Nanobody design against an archaeal OB domain

The surface this nanobody covers is a patch of strands and loops, where exposed aromatic side chains lie among acidic and polar ones. It belongs to an OB domain-containing protein from a Theionarchaea archaeon. All structures here are predictions, and every verdict on binding is computed from them, with nothing measured.

Target sequence: MRWEDNIPVINWRDAHKYYNQYVIVEGTIVDTFNSGNVCFLNFHTDYQYFTAVIFACDFPGFLMSPEVFYCGKKVYIIGIIKEYNGSPEIIVKTPQQIRVIRKGGWLYRLQ

Starting nanobody: QVQLVESGGGLVRPGGSLRLSCAASGSISRFVFMGWYRQAPGKQRELVARIALDGRTSYADSVKGRFTISRDNAKNAVYLQMNSLKPEDTAVYYCNAVEANGGYYDYWGQGTQVTVSS

A model of the two together, with the target as the first chain:
């Protein structure tokens, strides 16, 4: 899957500066939580910081439980940054919105 | 329909303490977040403290070390212990609960007034 070349790439710490913008967010998912109805992929242990959010209706599109698969991974996440109760987030609908950055020749380049 | 009822607000001197309670009309285990927001006259409503279903808490920087949020699932209640109160803590405090089911659904209480004055 290809992402457009002109999409801004930002660090997760800066997500609060990009509300309602279509961006690529870079960071490491440090922990995760799945309530059964929603899955959070967190870039900080405090939920006030940027989070990628998967609602349960979209879980079937993921081959593995996303809270297990993505925990600890360095990623790019593409989408529109929304503000929810003062906190920035991207609602992830499909696994194609997340690219895992792997060590040793498996790094994906944005075009 | 979920109802949230705040109590415990009032007038207190600087340095004093208050404990706010928020009673829910149903099980709070359905909410991915519960928390407290406050709004002072002429200001935007701001997050004060939030507790997630997994027990994780978040606090505004202005209240860290002074306020503590807690949850009692058996009583369907959330509490805010407010210590070392300052005049800048004066606001209407609102209980909030968030259900995640295909999207976010917020529920709000009517608010309880906290006034800190010398």

Residues are numbered sequentially along each chain. Every swap is in the binder and is made on the working design, the best so far, which changes only when a new design beats it.

1. The binder's Val32 in CDR1 rests on target Phe40, while in CDR3 Asn101 has no steady partner and Gly102 grazes target Phe55. What does Val32Ile/Asn101Ser/Gly102Ala do? It comes out ahead in the prediction and becomes the working design. Ile32 reaches target Phe33, Val38 and Phe40, while Ser101 and Ala102 lightly brush the area around target Phe55 and Cys57. Fuller hydrophobic packing may help, but no single swap can take the credit.

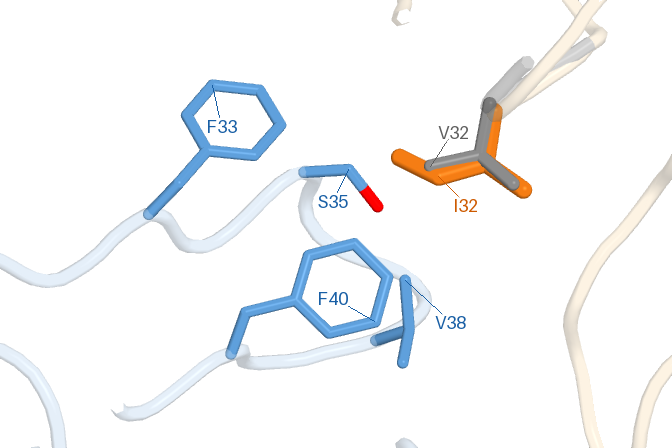
Val32Ile beside target Phe33, Val38 and Phe40, with the old side chain gray, the new one orange and target residues blue. In every panel, a dashed line is a polar contact in that particular model; a bond that most other predictions lack is treated as absent in the text.

2. The binder's Gly103 in CDR3 skims target Phe55. How does Gly103Val fare? It is computed to be unfavorable. Valine makes the same faint contact, so the interface offers no explanation; the loop may need glycine's backbone freedom.

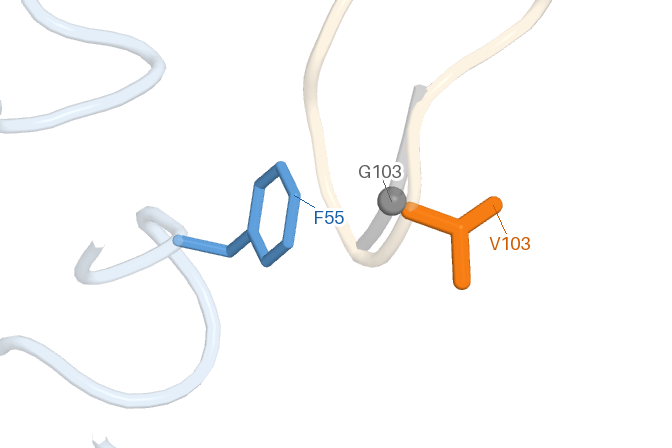
Gly103Val near target Phe55.

3. The binder's Arg50 in CDR2 hydrogen-bonds to target Ser87. What follows from Arg50Thr? The calculation strongly disfavors it, and the binder can no longer be placed reliably. Threonine is probably too short to reach the serine.

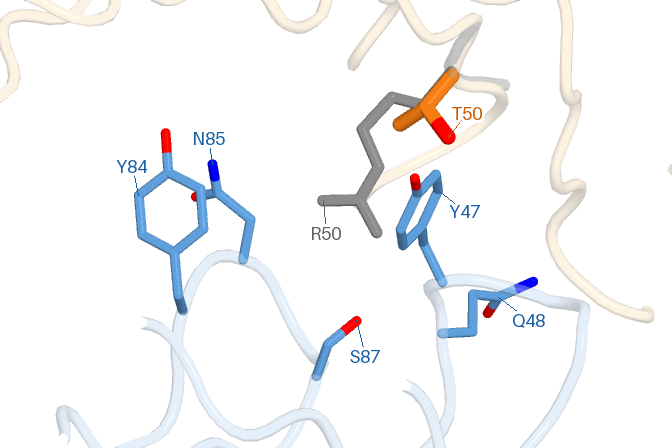
Arg50Thr overlaid on the earlier pose, near target Tyr84, Asn85 and Ser87.

4. The binder's Ile32 lies against target Phe33, Val38 and Phe40, its own Phe33 against target Phe40 and Tyr47, and its Ser58 by target Asp46 and Gln48. What about Ile32Leu/Phe33Gln/Ser58Asn? The design falls far behind in the prediction, with no dependable binding position. Putting a polar amide among aromatic rings is a plausible cost, though the swaps are not separated.

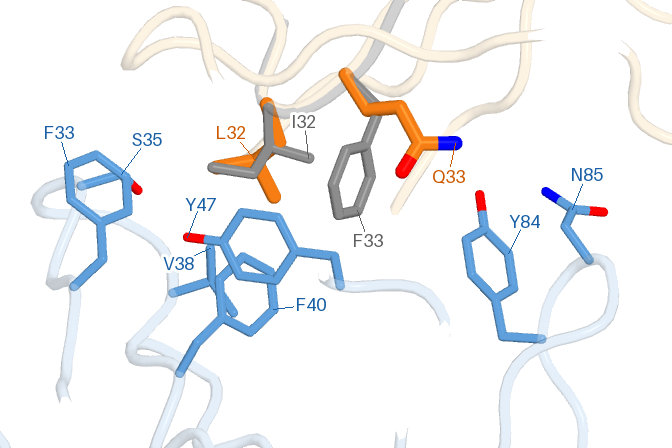
Ile32Leu and Phe33Gln overlaid on the earlier pose, with target Phe33, Val38, Phe40 and Tyr47.

5. The binder's Ser58 hydrogen-bonds to target Asp46, the backbone of its Tyr59 to target Gln48, and its Tyr104 to target Glu89 while lying against Phe55 and Tyr84. How does Ser58Asp/Tyr59Phe/Tyr104Ala turn out? It is expected to hurt badly, and the model settles on no trustworthy arrangement. Placing an acid beside target Asp46 and removing the ring at binder position 104 could both contribute.

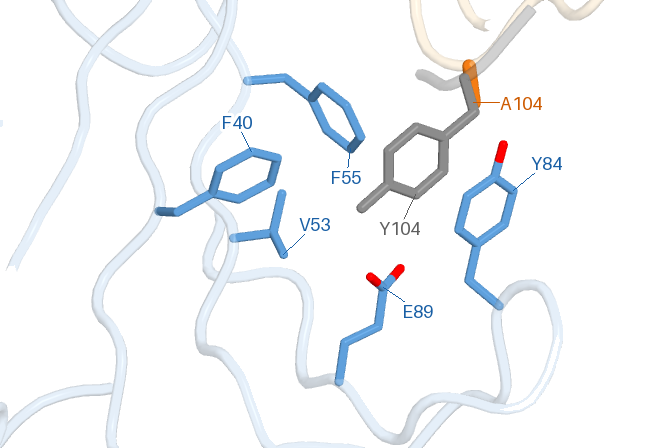
Tyr104Ala overlaid on the earlier pose, facing target Phe55, Tyr84 and Glu89.

6. The binder's Asp54 in CDR2 touches target Phe33 and hydrogen-bonds to target Tyr47. What is the effect of Asp54Gln? The calculation disfavors it, although glutamine keeps those contacts. Elsewhere, binder Arg56 gains contact with target Thr45 and binder Ser101 a backbone bond with target Ala56, while binder Tyr37 and Val98 lose touch with target Asn85 and Tyr84, respectively. The longer side chain may subtly reseat the binder.

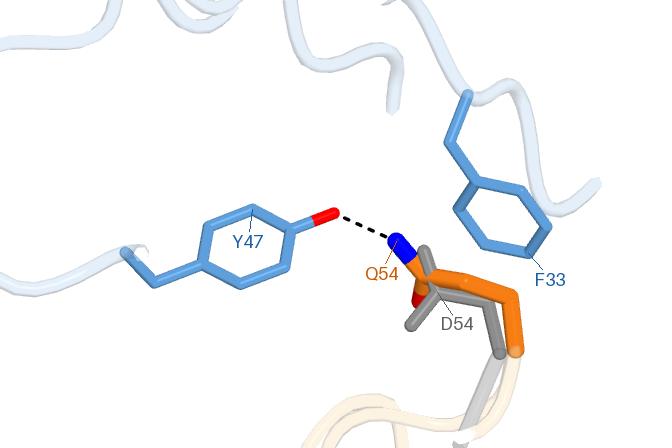
Asp54Gln next to target Phe33 and Tyr47.

7. With the binder's Arg50 bonded to target Ser87, what does Arg50Asn do? It is computed to be highly unfavorable. Asn50 only brushes target Asn85, the binder shifts, and its Ser58 and Tyr59 lose their hold on target Asp46 and Gln48. Together with the threonine result, this suggests that arginine's reach helps fix the orientation.

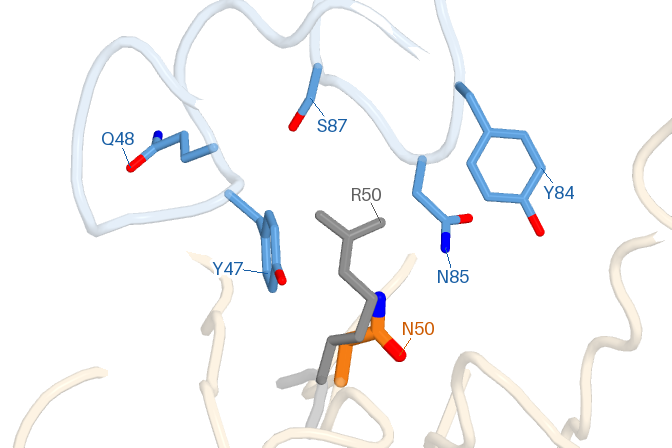
Arg50Asn near target Gln48, Asn85 and Ser87.

8. The binder's Leu53 in CDR2 leans on target Phe33. How does Leu53Ile compare? The prediction is essentially level, so leucine stays. Isoleucine meets the same ring, which apparently accepts either hydrophobic shape.

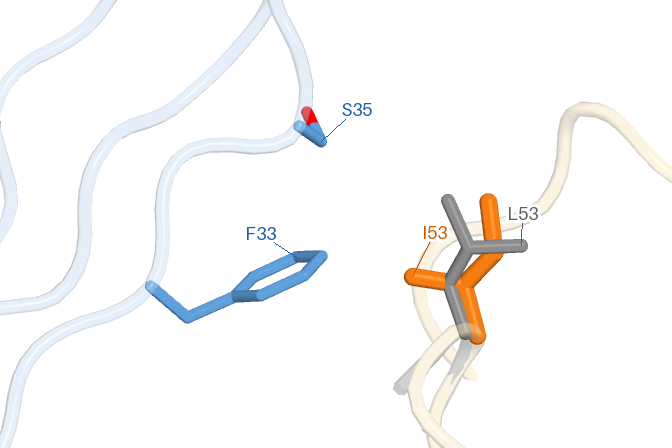
Leu53Ile beside target Phe33 and Ser35.

9. The binder's Ile32 sits among target Phe33, Val38 and Phe40. What happens with Ile32Ser? It comes out far behind, and the predicted placement becomes uncertain. A small polar side chain probably leaves this hydrophobic patch poorly covered.

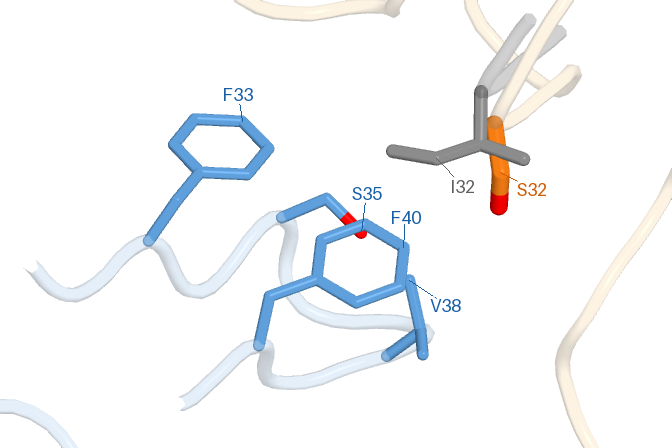
Ile32Ser with target Phe33, Val38 and Phe40.

10. The binder's Asp106 in CDR3 hydrogen-bonds to target Tyr84. What comes of Asp106Leu? The swap is heavily disfavored by the calculation, leaving no credible model of the complex. Leucine's side chain cannot accept a hydrogen bond, a likely reason.

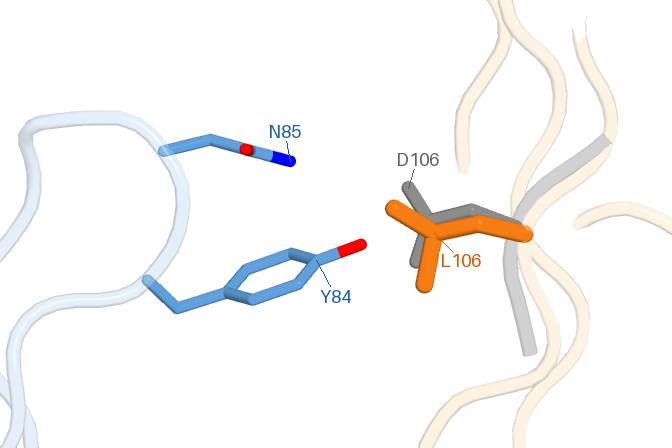
Asp106Leu overlaid on the earlier pose, near target Tyr84 and Asn85.

11. The binder's Val98 in CDR3 rests against target Tyr84. How does Val98Thr fare? It is computed to be favorable and joins the working design. Threonine keeps the contact and adds a hydrogen bond to that tyrosine, probably because it offers a hydroxyl in nearly valine's shape.

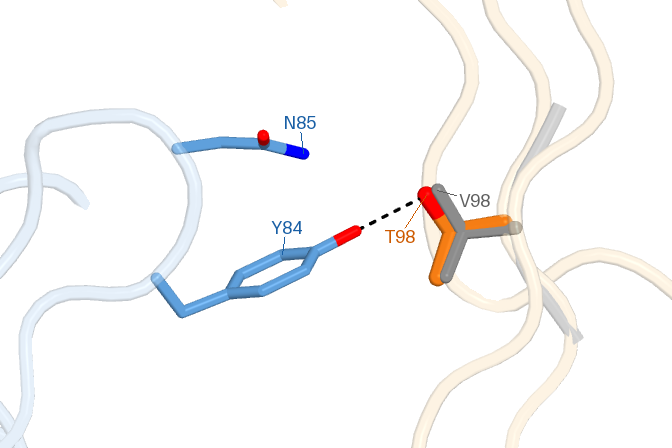
Val98Thr beside target Tyr84 and Asn85.

12. The binder's Tyr104 nestles against target Phe55 and Tyr84 and hydrogen-bonds to target Glu89. What does Tyr104Leu do? It is expected to hurt. Leucine still meets both rings but loses Glu89, suggesting that hydrophobic bulk does only part of tyrosine's job.

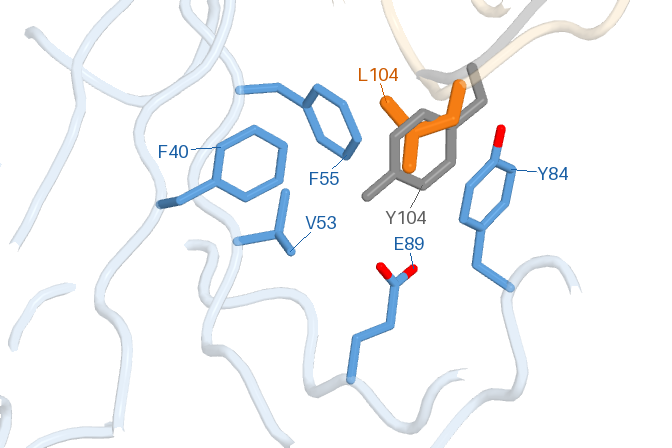
Tyr104Leu facing target Phe55, Tyr84 and Glu89.

13. The binder's Arg56 in CDR2 forms a salt bridge with target Asp31 and hydrogen-bonds to target Tyr47 and the Thr45 backbone. What about Arg56Lys? The calculation favors it, and it enters the working design. Lysine keeps the salt bridge and lies along Thr45 and Tyr47 without those hydrogen bonds. Its slimmer tip may fit better, but the contacts alone do not explain the gain.

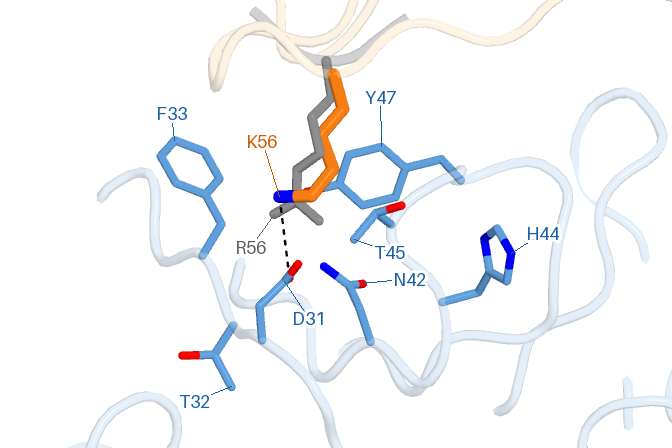
Arg56Lys among target Asp31, Thr45 and Tyr47.

14. In CDR3, the binder's Ser101 and Gly103 graze the region around target Phe55, while its Tyr104 meets target Phe55, Tyr84 and Glu89. How does Ser101Arg/Gly103Ala/Tyr104Val turn out? The prediction puts it far behind. Arg101 and Ala103 make only glancing contacts, and Val104 keeps the rings but loses Glu89. That loss and a stiffer loop may both count.

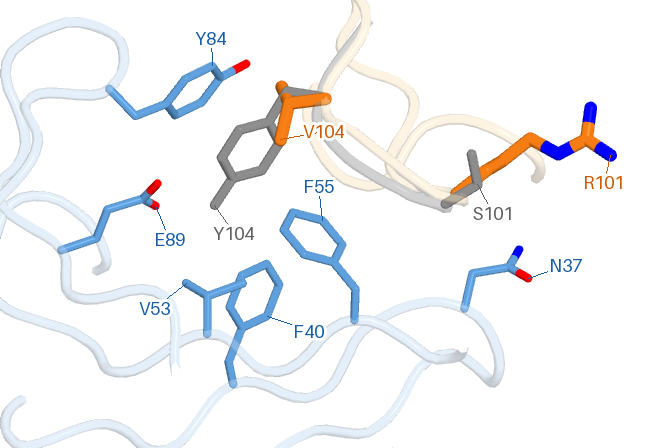
Tyr104Val and Ser101Arg with target Asn37, Phe55, Tyr84 and Glu89.

15. The binder's Phe33 now touches target Phe40, Tyr47 and Tyr84, its Asp54 bonds to target Tyr47, and its Tyr59 backbone to target Gln48. What follows from Phe33Tyr/Asp54Gly/Tyr59Asn? It is computed to be very unfavorable, with the binder's position left in doubt. An added hydroxyl may crowd the aromatic cluster, and glycine lacks aspartate's bonding group, but neither effect is isolated.

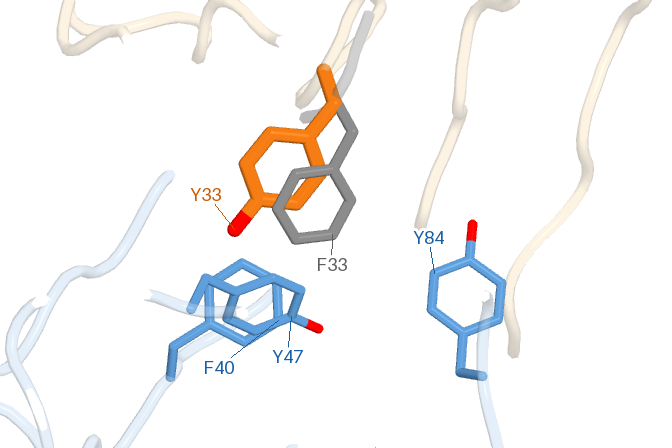
Phe33Tyr amid target Phe40, Tyr47 and Tyr84.

16. The binder's Thr57 skims target Asp46, its Tyr59 backbone bonds to target Gln48, and its Tyr104 joins target Phe55, Tyr84 and Glu89. What does Thr57Asn/Tyr59Phe/Tyr104Glu do? It is expected to hurt greatly, and no reliable complex emerges. Repulsion between the new glutamate and target Glu89 is one possible cause among these changes.

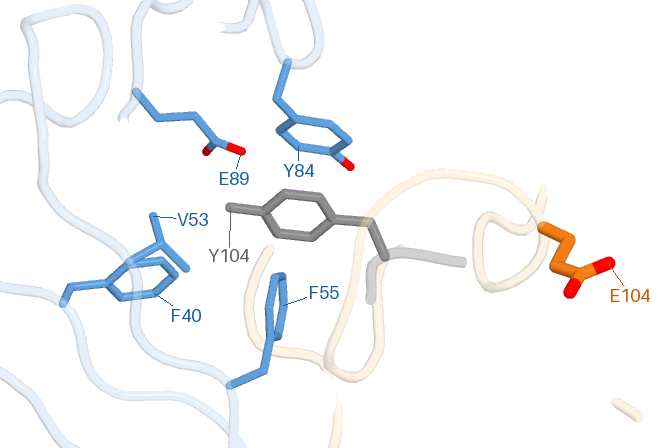
Tyr104Glu overlaid on the earlier pose, near target Phe55, Tyr84 and Glu89.

17. The binder's Lys56 pairs with target Asp31 and lies along target Thr45 and Tyr47. How does Lys56Asn compare? The calculation disfavors it by a wide margin. Asparagine retains only Tyr47. Since arginine and lysine both reach Asp31, length and positive charge appear to matter here.

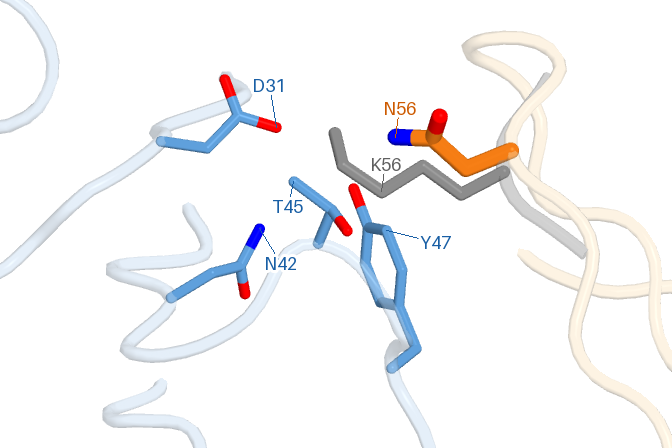
Lys56Asn with target Asp31, Thr45 and Tyr47.

18. The binder's Asp106 touches and hydrogen-bonds to target Tyr84. What is the effect of Asp106Gln? It comes out behind in the prediction. Glutamine bonds to target Asn85 instead. Staying polar seems to cost less than leucine does, but the short carboxylate appears to suit Tyr84 best.

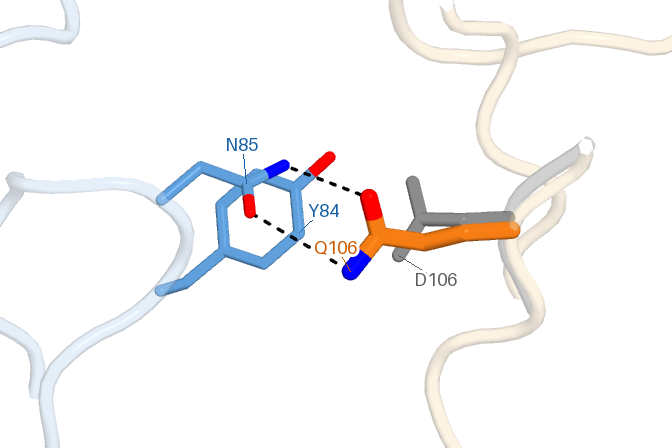
Asp106Gln beside target Tyr84 and Asn85.

The best design overall is design 13, carrying Val32Ile/Arg56Lys/Val98Thr/Asn101Ser/Gly102Ala. It comes out far ahead of the start in the prediction, and its interface is modelled with confidence.

Final nanobody: QVQLVESGGGLVRPGGSLRLSCAASGSISRFIFMGWYRQAPGKQRELVARIALDGKTSYADSVKGRFTISRDNAKNAVYLQMNSLKPEDTAVYYCNATEASAGYYDYWGQGTQVTVSS

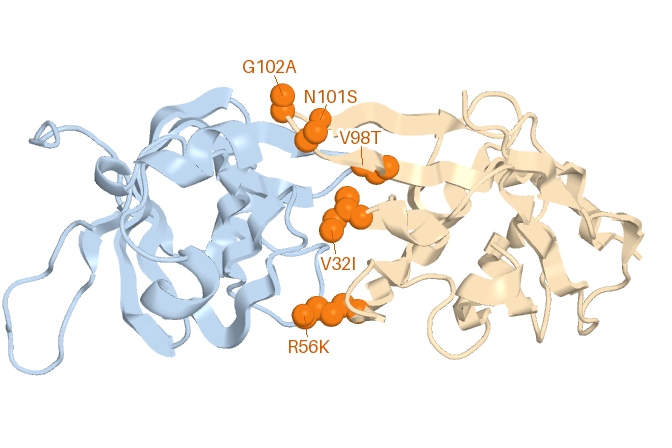
The final complex, with the target pale blue, the binder pale orange and side chains that differ from the start as orange spheres.

The predictions favor hydrophobic cover for the target's exposed rings, combined with polar groups of the right reach. Target Phe33, Val38 and Phe40 suit a branched hydrophobic residue such as isoleucine at binder position 32, with leucine or isoleucine at 53 against target Phe33. The binder's Phe33 sits among the target's aromatics, though it is never changed alone. Tyrosine at binder position 104 serves both the target's Phe55 and Tyr84 rings and its Glu89.

For the polar contacts, the calculations prefer the binder's Arg50 for target Ser87, Asp54 for target Tyr47, Lys56 for target Asp31, and Thr98 and Asp106 for target Tyr84. In the binder, they argue against short neutral side chains at 50 or 56, serine at 32, valine in place of Gly103, loss of the tyrosine at 104, and trading either of those aspartates for a longer, uncharged residue.